# Editing a nanobody against an S4 domain protein

The target is an RNA-binding S4 domain-containing protein from Actinomycetes.

Target sequence: MFSVSRRAAIWVKREDRGMSDIHDAVPIRDESIRLGQFLKLANLIESGAEAKEVIADGLVSVNGEVEVRRGRQLRDGDVVEIGGMTARVSSQS

Starting nanobody, numbered sequentially along the chain: DVQLVESGGGLVQPGGSLRLSCAASGFTFSSIVMGWFRQAPGKEREFIGSIIWRLGITFYAVSEKGRFTISRDNSKNTLYLQMNSLRPEDTAVYYCAARIPGLGTSFVYWGQGTLVTVSS

Predicted complex (target, then binder):
């Protein structure tokens, strides 16, 4: 049985690399892109089916908040996180 | 309670290989993310990579691509880190860690670590 209390384990903060850090800017062609499409574009997942699964499972965050909508529109500056990896949307305009 | 116990560390020659294990217990969530970190003497803890447990999807820090492979065995509730082409700079304490979706983006459960020494 799992305890989900944030105080139940040794709490170690990763301050040098986290959701607020920008690792890679990933350019998009349009003004916006759907979250599911962006995960594929950024090579964070391999297929639309995988994108659907990870988003529905609450494993993807946008700007530090969990996003469960595959169709969430992302724009320049938005930061997506999955599995400890981040990618930032970069518009070419 | 969640428990993570690393094993498999030890002394290995440069160019060698080593597989670390992390025995996980107390988890009932199918959506856990598990990861490997390391901390070399005098340095900050460094992310190596992670795996989405249910789907087997892996992620790797750029610096470690090609030499390290993360996997898991569902029947044994065990996470693995296969390390190849080891170098002296890989000497560190290696930690497994876990997080549960909906509790933020930080890894909150940690093992005690296993020491890997790469030396002639």

All structures and outcomes here are computed predictions, not measurements, and real binding may differ.

## Variant 1

With R to G at position 99, L to R at 103 and T to G at 105, predicted engagement of the target stays about the same. These CDR3 edits remove a salt bridge from binder R99 and packing from binder T105, both with target E81. The nanobody shifts, and new contacts may compensate: its F47, I52 and F107 settle against target M85, V54 and G83, respectively. The starting sequence remains the working design.

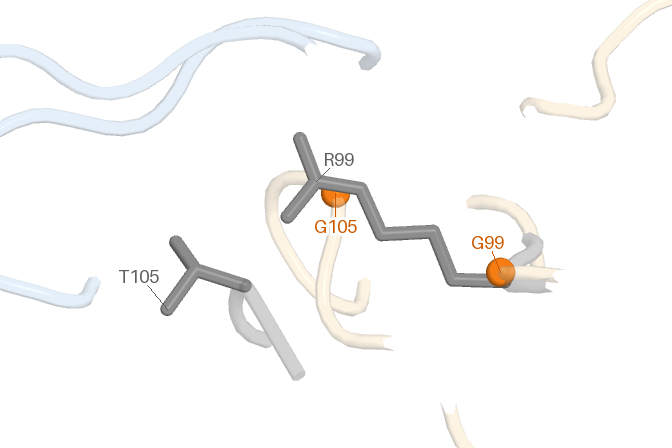
T to G at 105 and R to G at 99, with the old binder overlaid on the new pose; old side chains are gray, new ones orange and target residues, where drawn, blue. Dashes in these pictures mark polar contacts in a single prediction; the description keeps to bonds found in a majority of the models.

## Variant 2

The form with T to Q at position 105 and V to M at 108 is predicted to perform on a par with the working design. Binder residue 105 trades packing against target E81 for packing and a hydrogen bond with target S61, apparently an even exchange. Position 108 stays off the interface, and neither edit is kept.

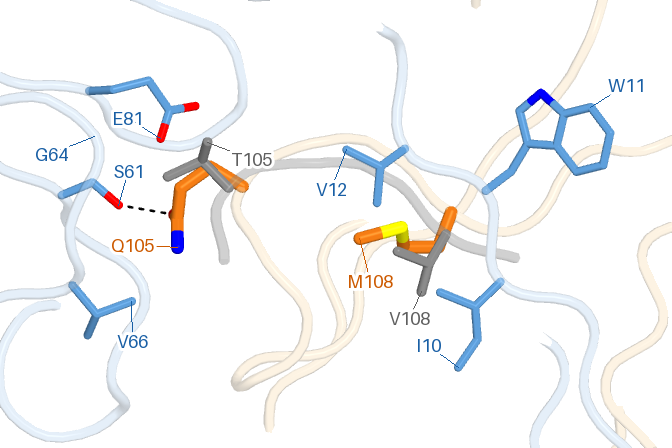
T to Q at 105 and V to M at 108, with target S61, G64 and E81.

## Variant 3

Compared with the working design, F to W at position 59 with V to K at 108 gives far worse predicted binding. Binder F59, in CDR2, lies on a largely hydrophobic patch of target L44, I82, G83 and M85. Tryptophan may be too bulky there, although the variant cannot be placed reliably enough to tell.

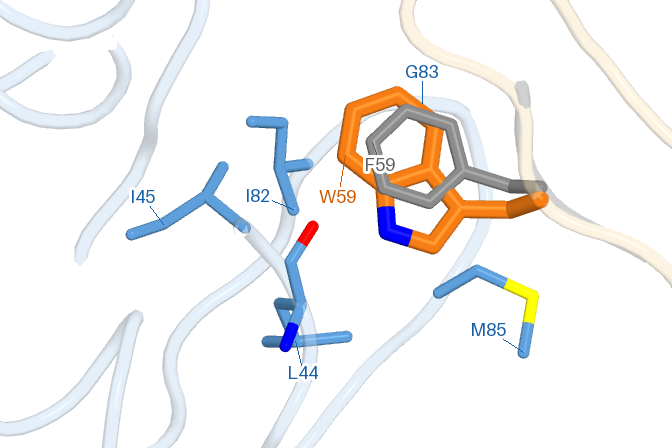
F to W at 59, overlaid on the earlier pose beside target L44, I82 and M85.

## Variant 4

The variant with F to I at position 29, S to M at 31 and F to N at 59 is expected to bind far worse. No dependable binding arrangement emerges. The two CDR1 positions have little or no target contact beforehand, so suspicion falls on putting polar asparagine against the hydrophobic patch.

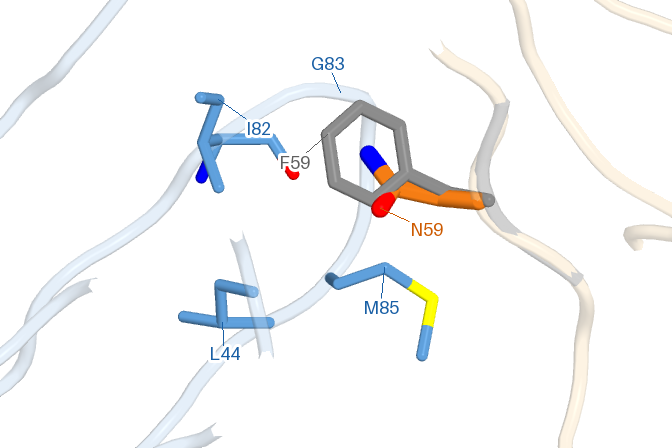
F to N at 59, overlaid on the earlier pose beside target L44, I82 and M85.

## Variant 5

Predicted affinity following S to T at position 31, P to G at 101 and T to P at 105 turns out higher. Binder T31 rests against target D57, which serine only grazes. Binder P105 extends the contact with target E81 to S61 and G64, suggesting that its compact ring suits this surface, while binder G101 remains peripheral. All three edits enter the working design, their separate contributions unknown.

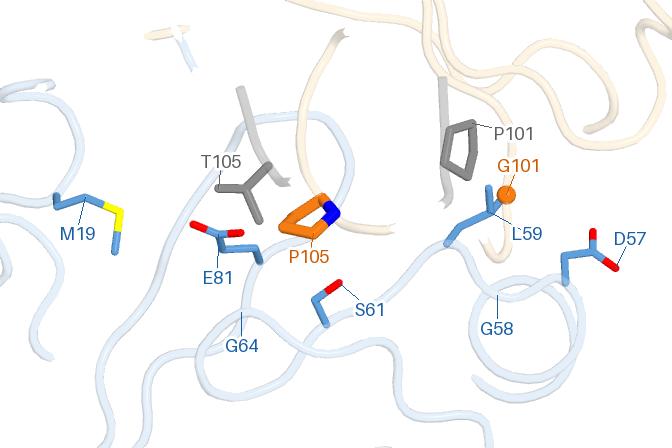
T to P at 105 and P to G at 101, with target G58, S61, G64 and E81.

## Variant 6

With M to L at position 34, R to K at 54, I to M at 100 and S to T at 106, modelled engagement intensifies. Binder K54 preserves the salt bridges to E53 and D57 on the target's helix and adds packing against E53. Lysine may fit this acidic pair better, though the other edits, which make no lasting contact, could act indirectly. All four are carried forward.

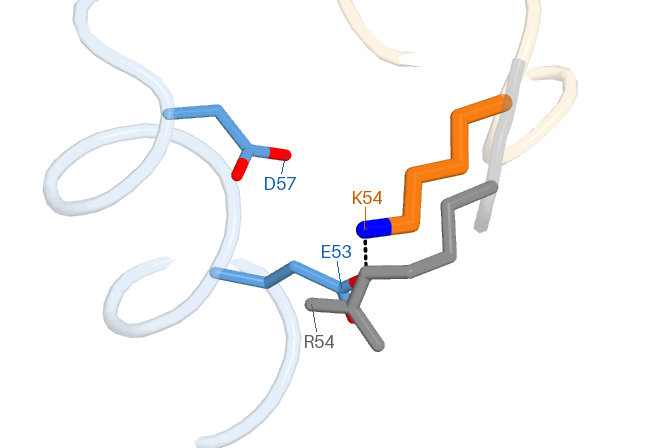
R to K at 54, with target E53 and D57.

## Variant 7

The form with G to I at position 102, G to N at 104, V to T at 108 and Y to R at 109 is predicted to perform far worse than the working design. A backbone hydrogen bond between binder G102 and target G58 gives way to simple packing, and binder P105 loses target E81. Glycine allows backbone angles that other residues resist, and this loop may need them.

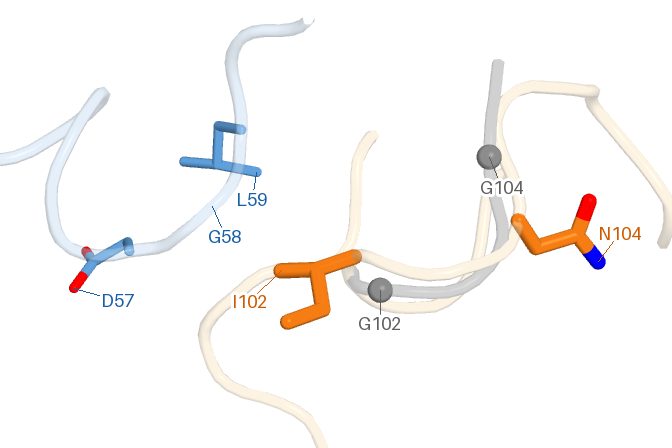
G to I at 102 and G to N at 104 near target D57, G58 and L59, with the old binder overlaid on the new pose.

## Variant 8

Set against the working design, F to K at position 59, G to S at 101, G to A at 104 and T to S at 106 give far worse computed binding. The variant has no trustworthy placement. Of the replaced residues only F59 makes substantial contact, so bringing a charge to the target's hydrophobic patch is a plausible cause.

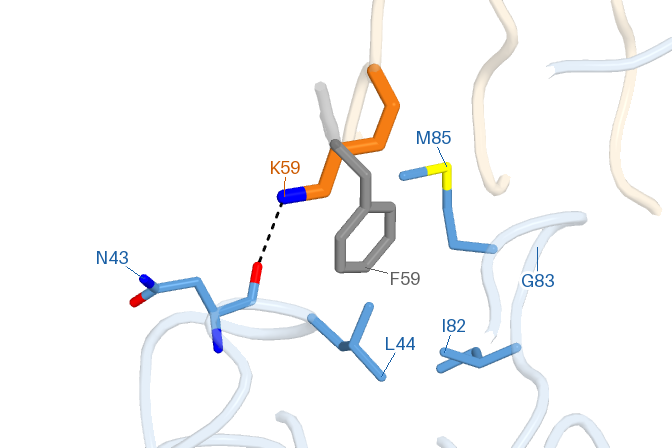
F to K at 59, with target L44, I82 and M85.

## Variant 9

The variant with P to G at position 105, T to P at 106 and F to W at 107 is expected to bind much less well. Proline's packing against target S61 and E81 disappears. In the shifted pose, binder T31 leaves target D57, binder F47 leaves target G84, and binder K54 loses its salt bridge to target E53. New contacts, including binder P106 with target W11, apparently cannot compensate.

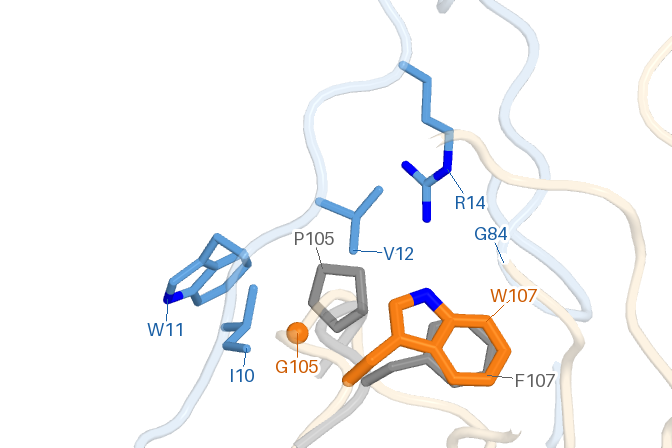
P to G at 105 and F to W at 107 near target W11 and G84, with the old binder overlaid on the new pose.

## Variant 10

Predicted affinity following F to W at position 107 and Y to L at 109 is essentially unchanged. Binder W107 only brushes target G83 and G84, and position 109 stays out of contact. Tryptophan seems tolerated, which points to the edits at 105 and 106 as the likelier trouble in variant 9. The working design stands.

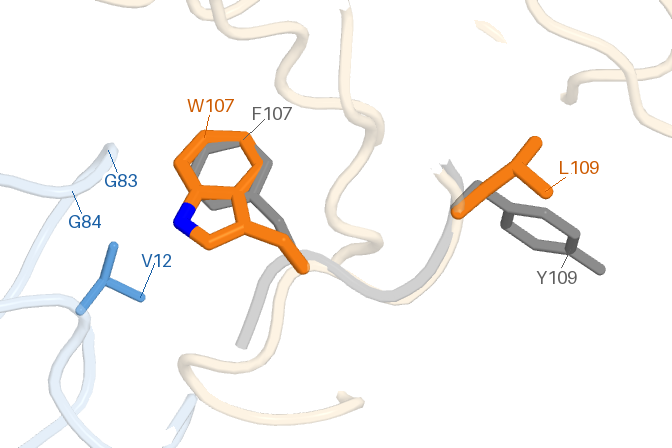
F to W at 107 and Y to L at 109, with target G83 and G84 and the old binder overlaid on the new pose.

## Variant 11

With T to I at position 31, F to H at 59 and G to R at 101, modelled engagement wanes sharply. Binder H59 and R101 form hydrogen bonds to the backbones of target L44 and D57, respectively. However, position 59 retains packing only with target M85, position 31 loses target D57, and the bond from binder G102 to target G58 breaks. The new polar contacts seem a poor trade.

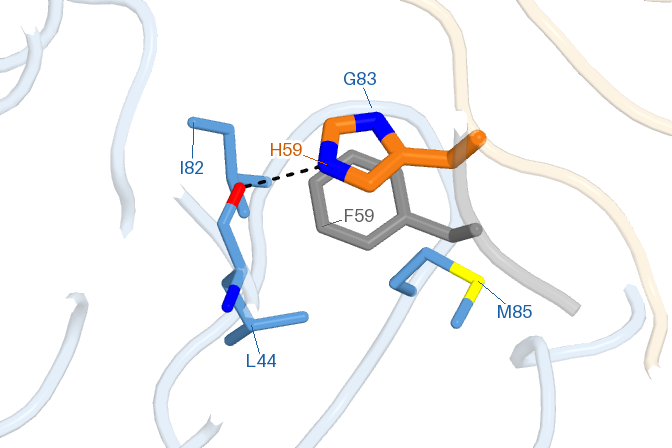
F to H at 59, with target L44, I82 and M85.

## Variant 12

The form with I to N at position 57, P to Y at 105 and V to Y at 108 is predicted to fall far below the working design. Binder N57 replaces packing against target E50 with a hydrogen bond, binder Y105 covers target S61, G64 and E81, and binder Y108 grazes target M1. These contacts do not readily explain so large a loss.

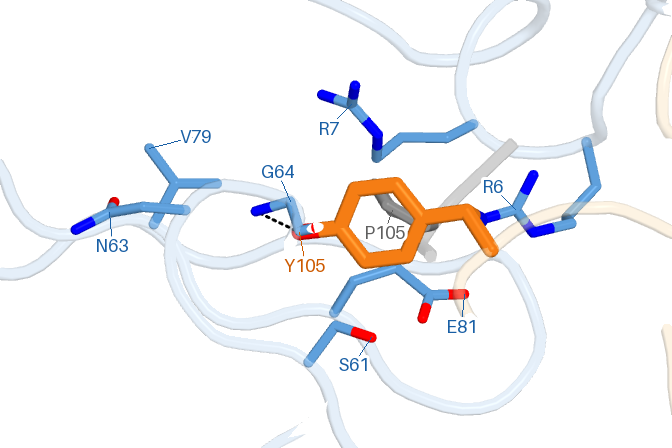
P to Y at 105, with target S61, G64 and E81.

## Variant 13

Judged against the working design, T to N at position 31, F to I at 59 and F to L at 107 give far weaker predicted binding. The nanobody adopts a different pose, with its N31 on target L59 and its L107 out of contact. Binder I59 reaches target L44, I82 and M85 but misses G83, hinting that a flat ring matters as well as hydrophobicity.

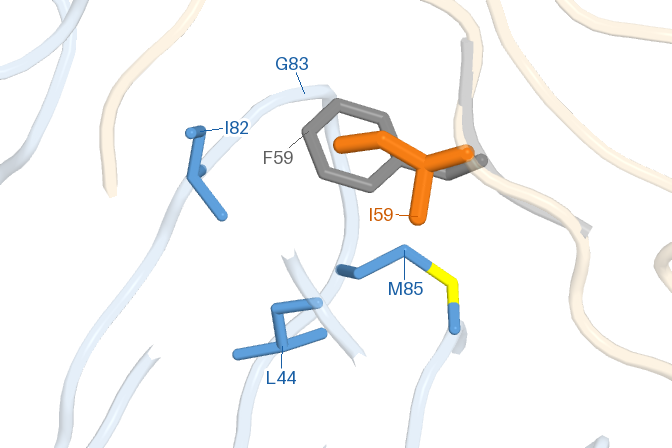
F to I at 59 near target L44, I82, G83 and M85, with the old binder overlaid on the new pose.

## Variant 14

The variant with I to L at position 52, F to G at 59 and Y to F at 109 is expected to bind far worse. Binder L52 preserves contact with target L59 and I82, and position 109 remains uninvolved. Binder G59 merely skims target M85, so the vacated hydrophobic patch is the likeliest explanation.

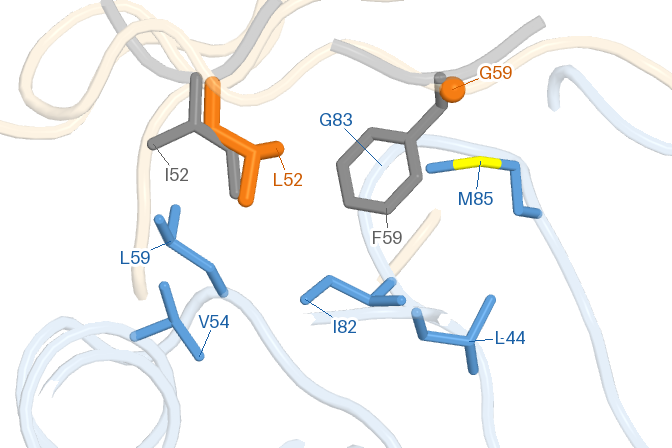
I to L at 52 and F to G at 59, with target L44, L59, I82 and M85.

## Variant 15

Predicted affinity following S to Q at position 50, F to V at 59 and P to H at 105 turns out far lower. All three replaced residues contact the target, including binder S50, which forms a hydrogen bond to the backbone of target G83. With no reliable pose for the variant, the loss cannot be traced to any one edit.

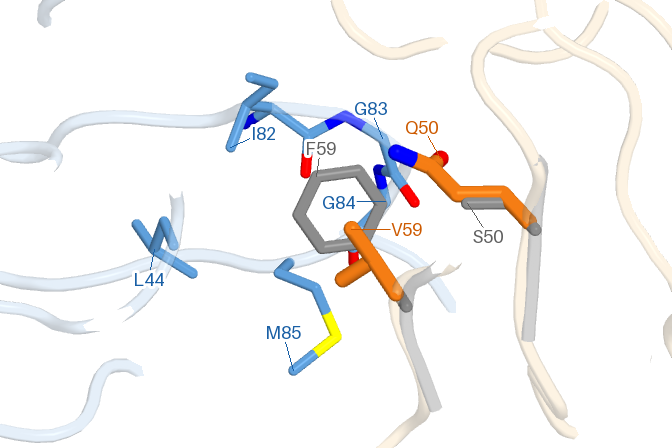
F to V at 59 and S to Q at 50, overlaid on the earlier pose beside target I82, G83 and M85.

## Variant 16

With I to V at position 32 and R to I at 99, predicted engagement strengthens. The salt bridge from binder R99 to target E81 goes, and neither new residue makes much contact. Instead the pose shifts, bringing binder V33 against target L59 and binder F107 against target G83 and G84. The benefit may therefore be indirect, and as in variant 1, the salt bridge appears dispensable. Both edits join the working design.

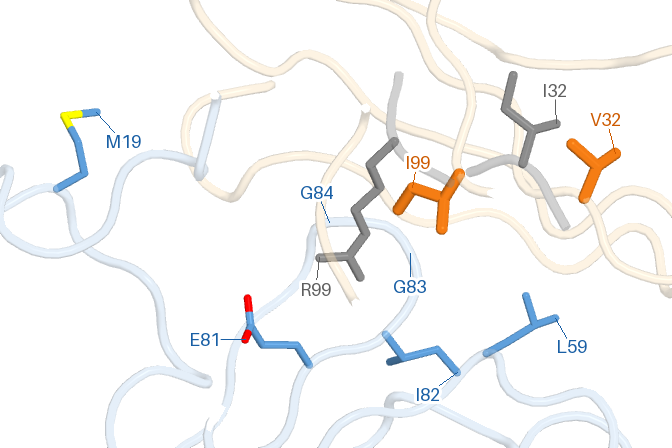
R to I at 99 and I to V at 32, with target L59, E81, G83 and G84.

## Variant 17

The form with M to D at position 100 and L to E at 103 is predicted to perform worse than the working design. Neither acidic side chain finds a stable partner, and binder F107 loses its packing with target G84. Repulsion from an already acidic target surface may contribute.

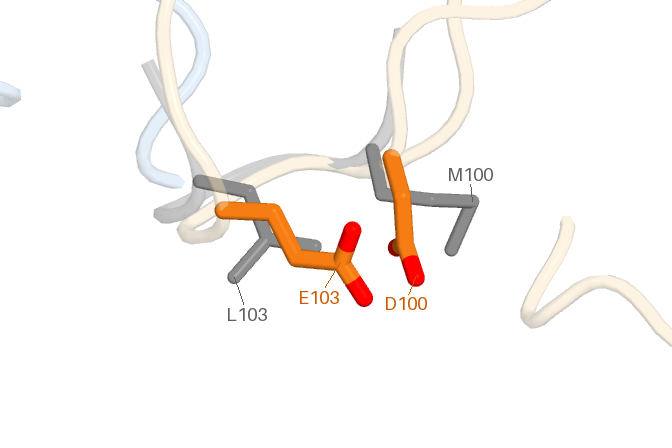
L to E at 103 and M to D at 100, with the old binder overlaid on the new pose.

## Variant 18

Compared with the working design, I to M at position 52 and G to R at 104 give far worse computed binding. Binder M52 reaches beyond target I82 to V54 and L59, while binder R104 finds no partner. Its neighbour P105 slips from target G64 and E81 onto V66. As in variant 7, replacing glycine may distort CDR3.

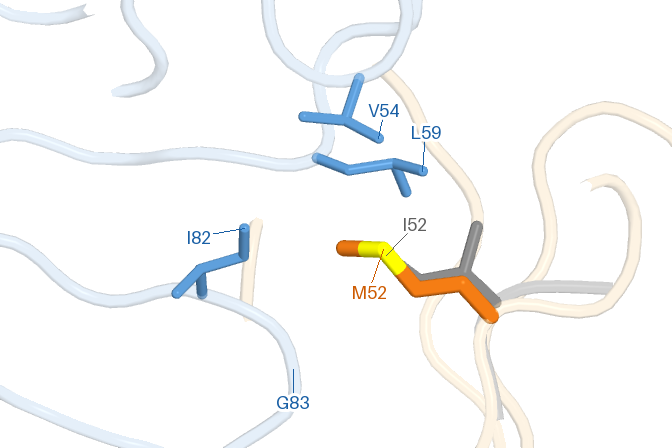
I to M at 52, with target V54, L59 and I82.

## The final design

Variant 16 is the best overall, combining its own edits with those of variants 5 and 6. It is predicted to bind far better than the starting nanobody, with a confidently modelled interface.

Final sequence: DVQLVESGGGLVQPGGSLRLSCAASGFTFSTVVLGWFRQAPGKEREFIGSIIWKLGITFYAVSEKGRFTISRDNSKNTLYLQMNSLRPEDTAVYYCAAIMGGLGPTFVYWGQGTLVTVSS

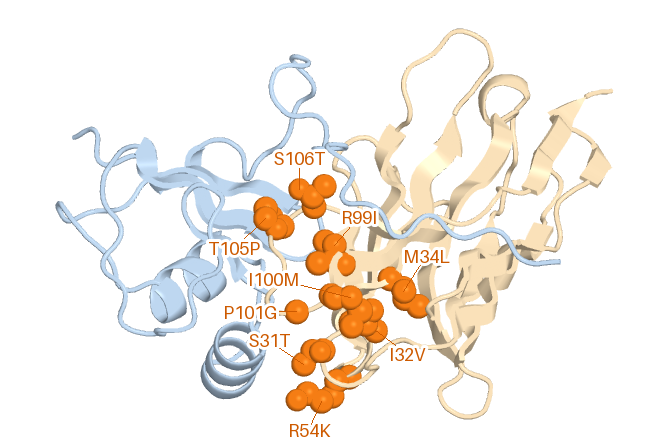
The whole final complex, with the target pale blue, the binder pale orange and side chains that differ from the start as orange spheres.

## What this target wants from a binder

The predictions favor phenylalanine at binder position 59, covering target L44, I82, G83 and M85. Every variant replacing it fares far worse, although each also carries other edits. Around the target's G83 to M85 loop, the binder's aromatic F47 and F107 add packing, and its small S50 supplies a hydrogen bond.

Along the target's helix, they favor a positive charge at binder position 54, here lysine, facing target E53 and D57. The binder's T31 and its aliphatic V33, I52, L55 and I57 pack on and beside that helix. In CDR3, they favor glycines at 102 and 104 and proline at 105, a combination that maintains the backbone bond to target G58 and packing with target S61, G64 and E81.

The predictions argue against replacing binder F59, putting large residues in place of those glycines, or adding acidic residues at 100 and 103 together. Extra hydrogen bonds bring no predicted gain in variants that sacrifice existing packing.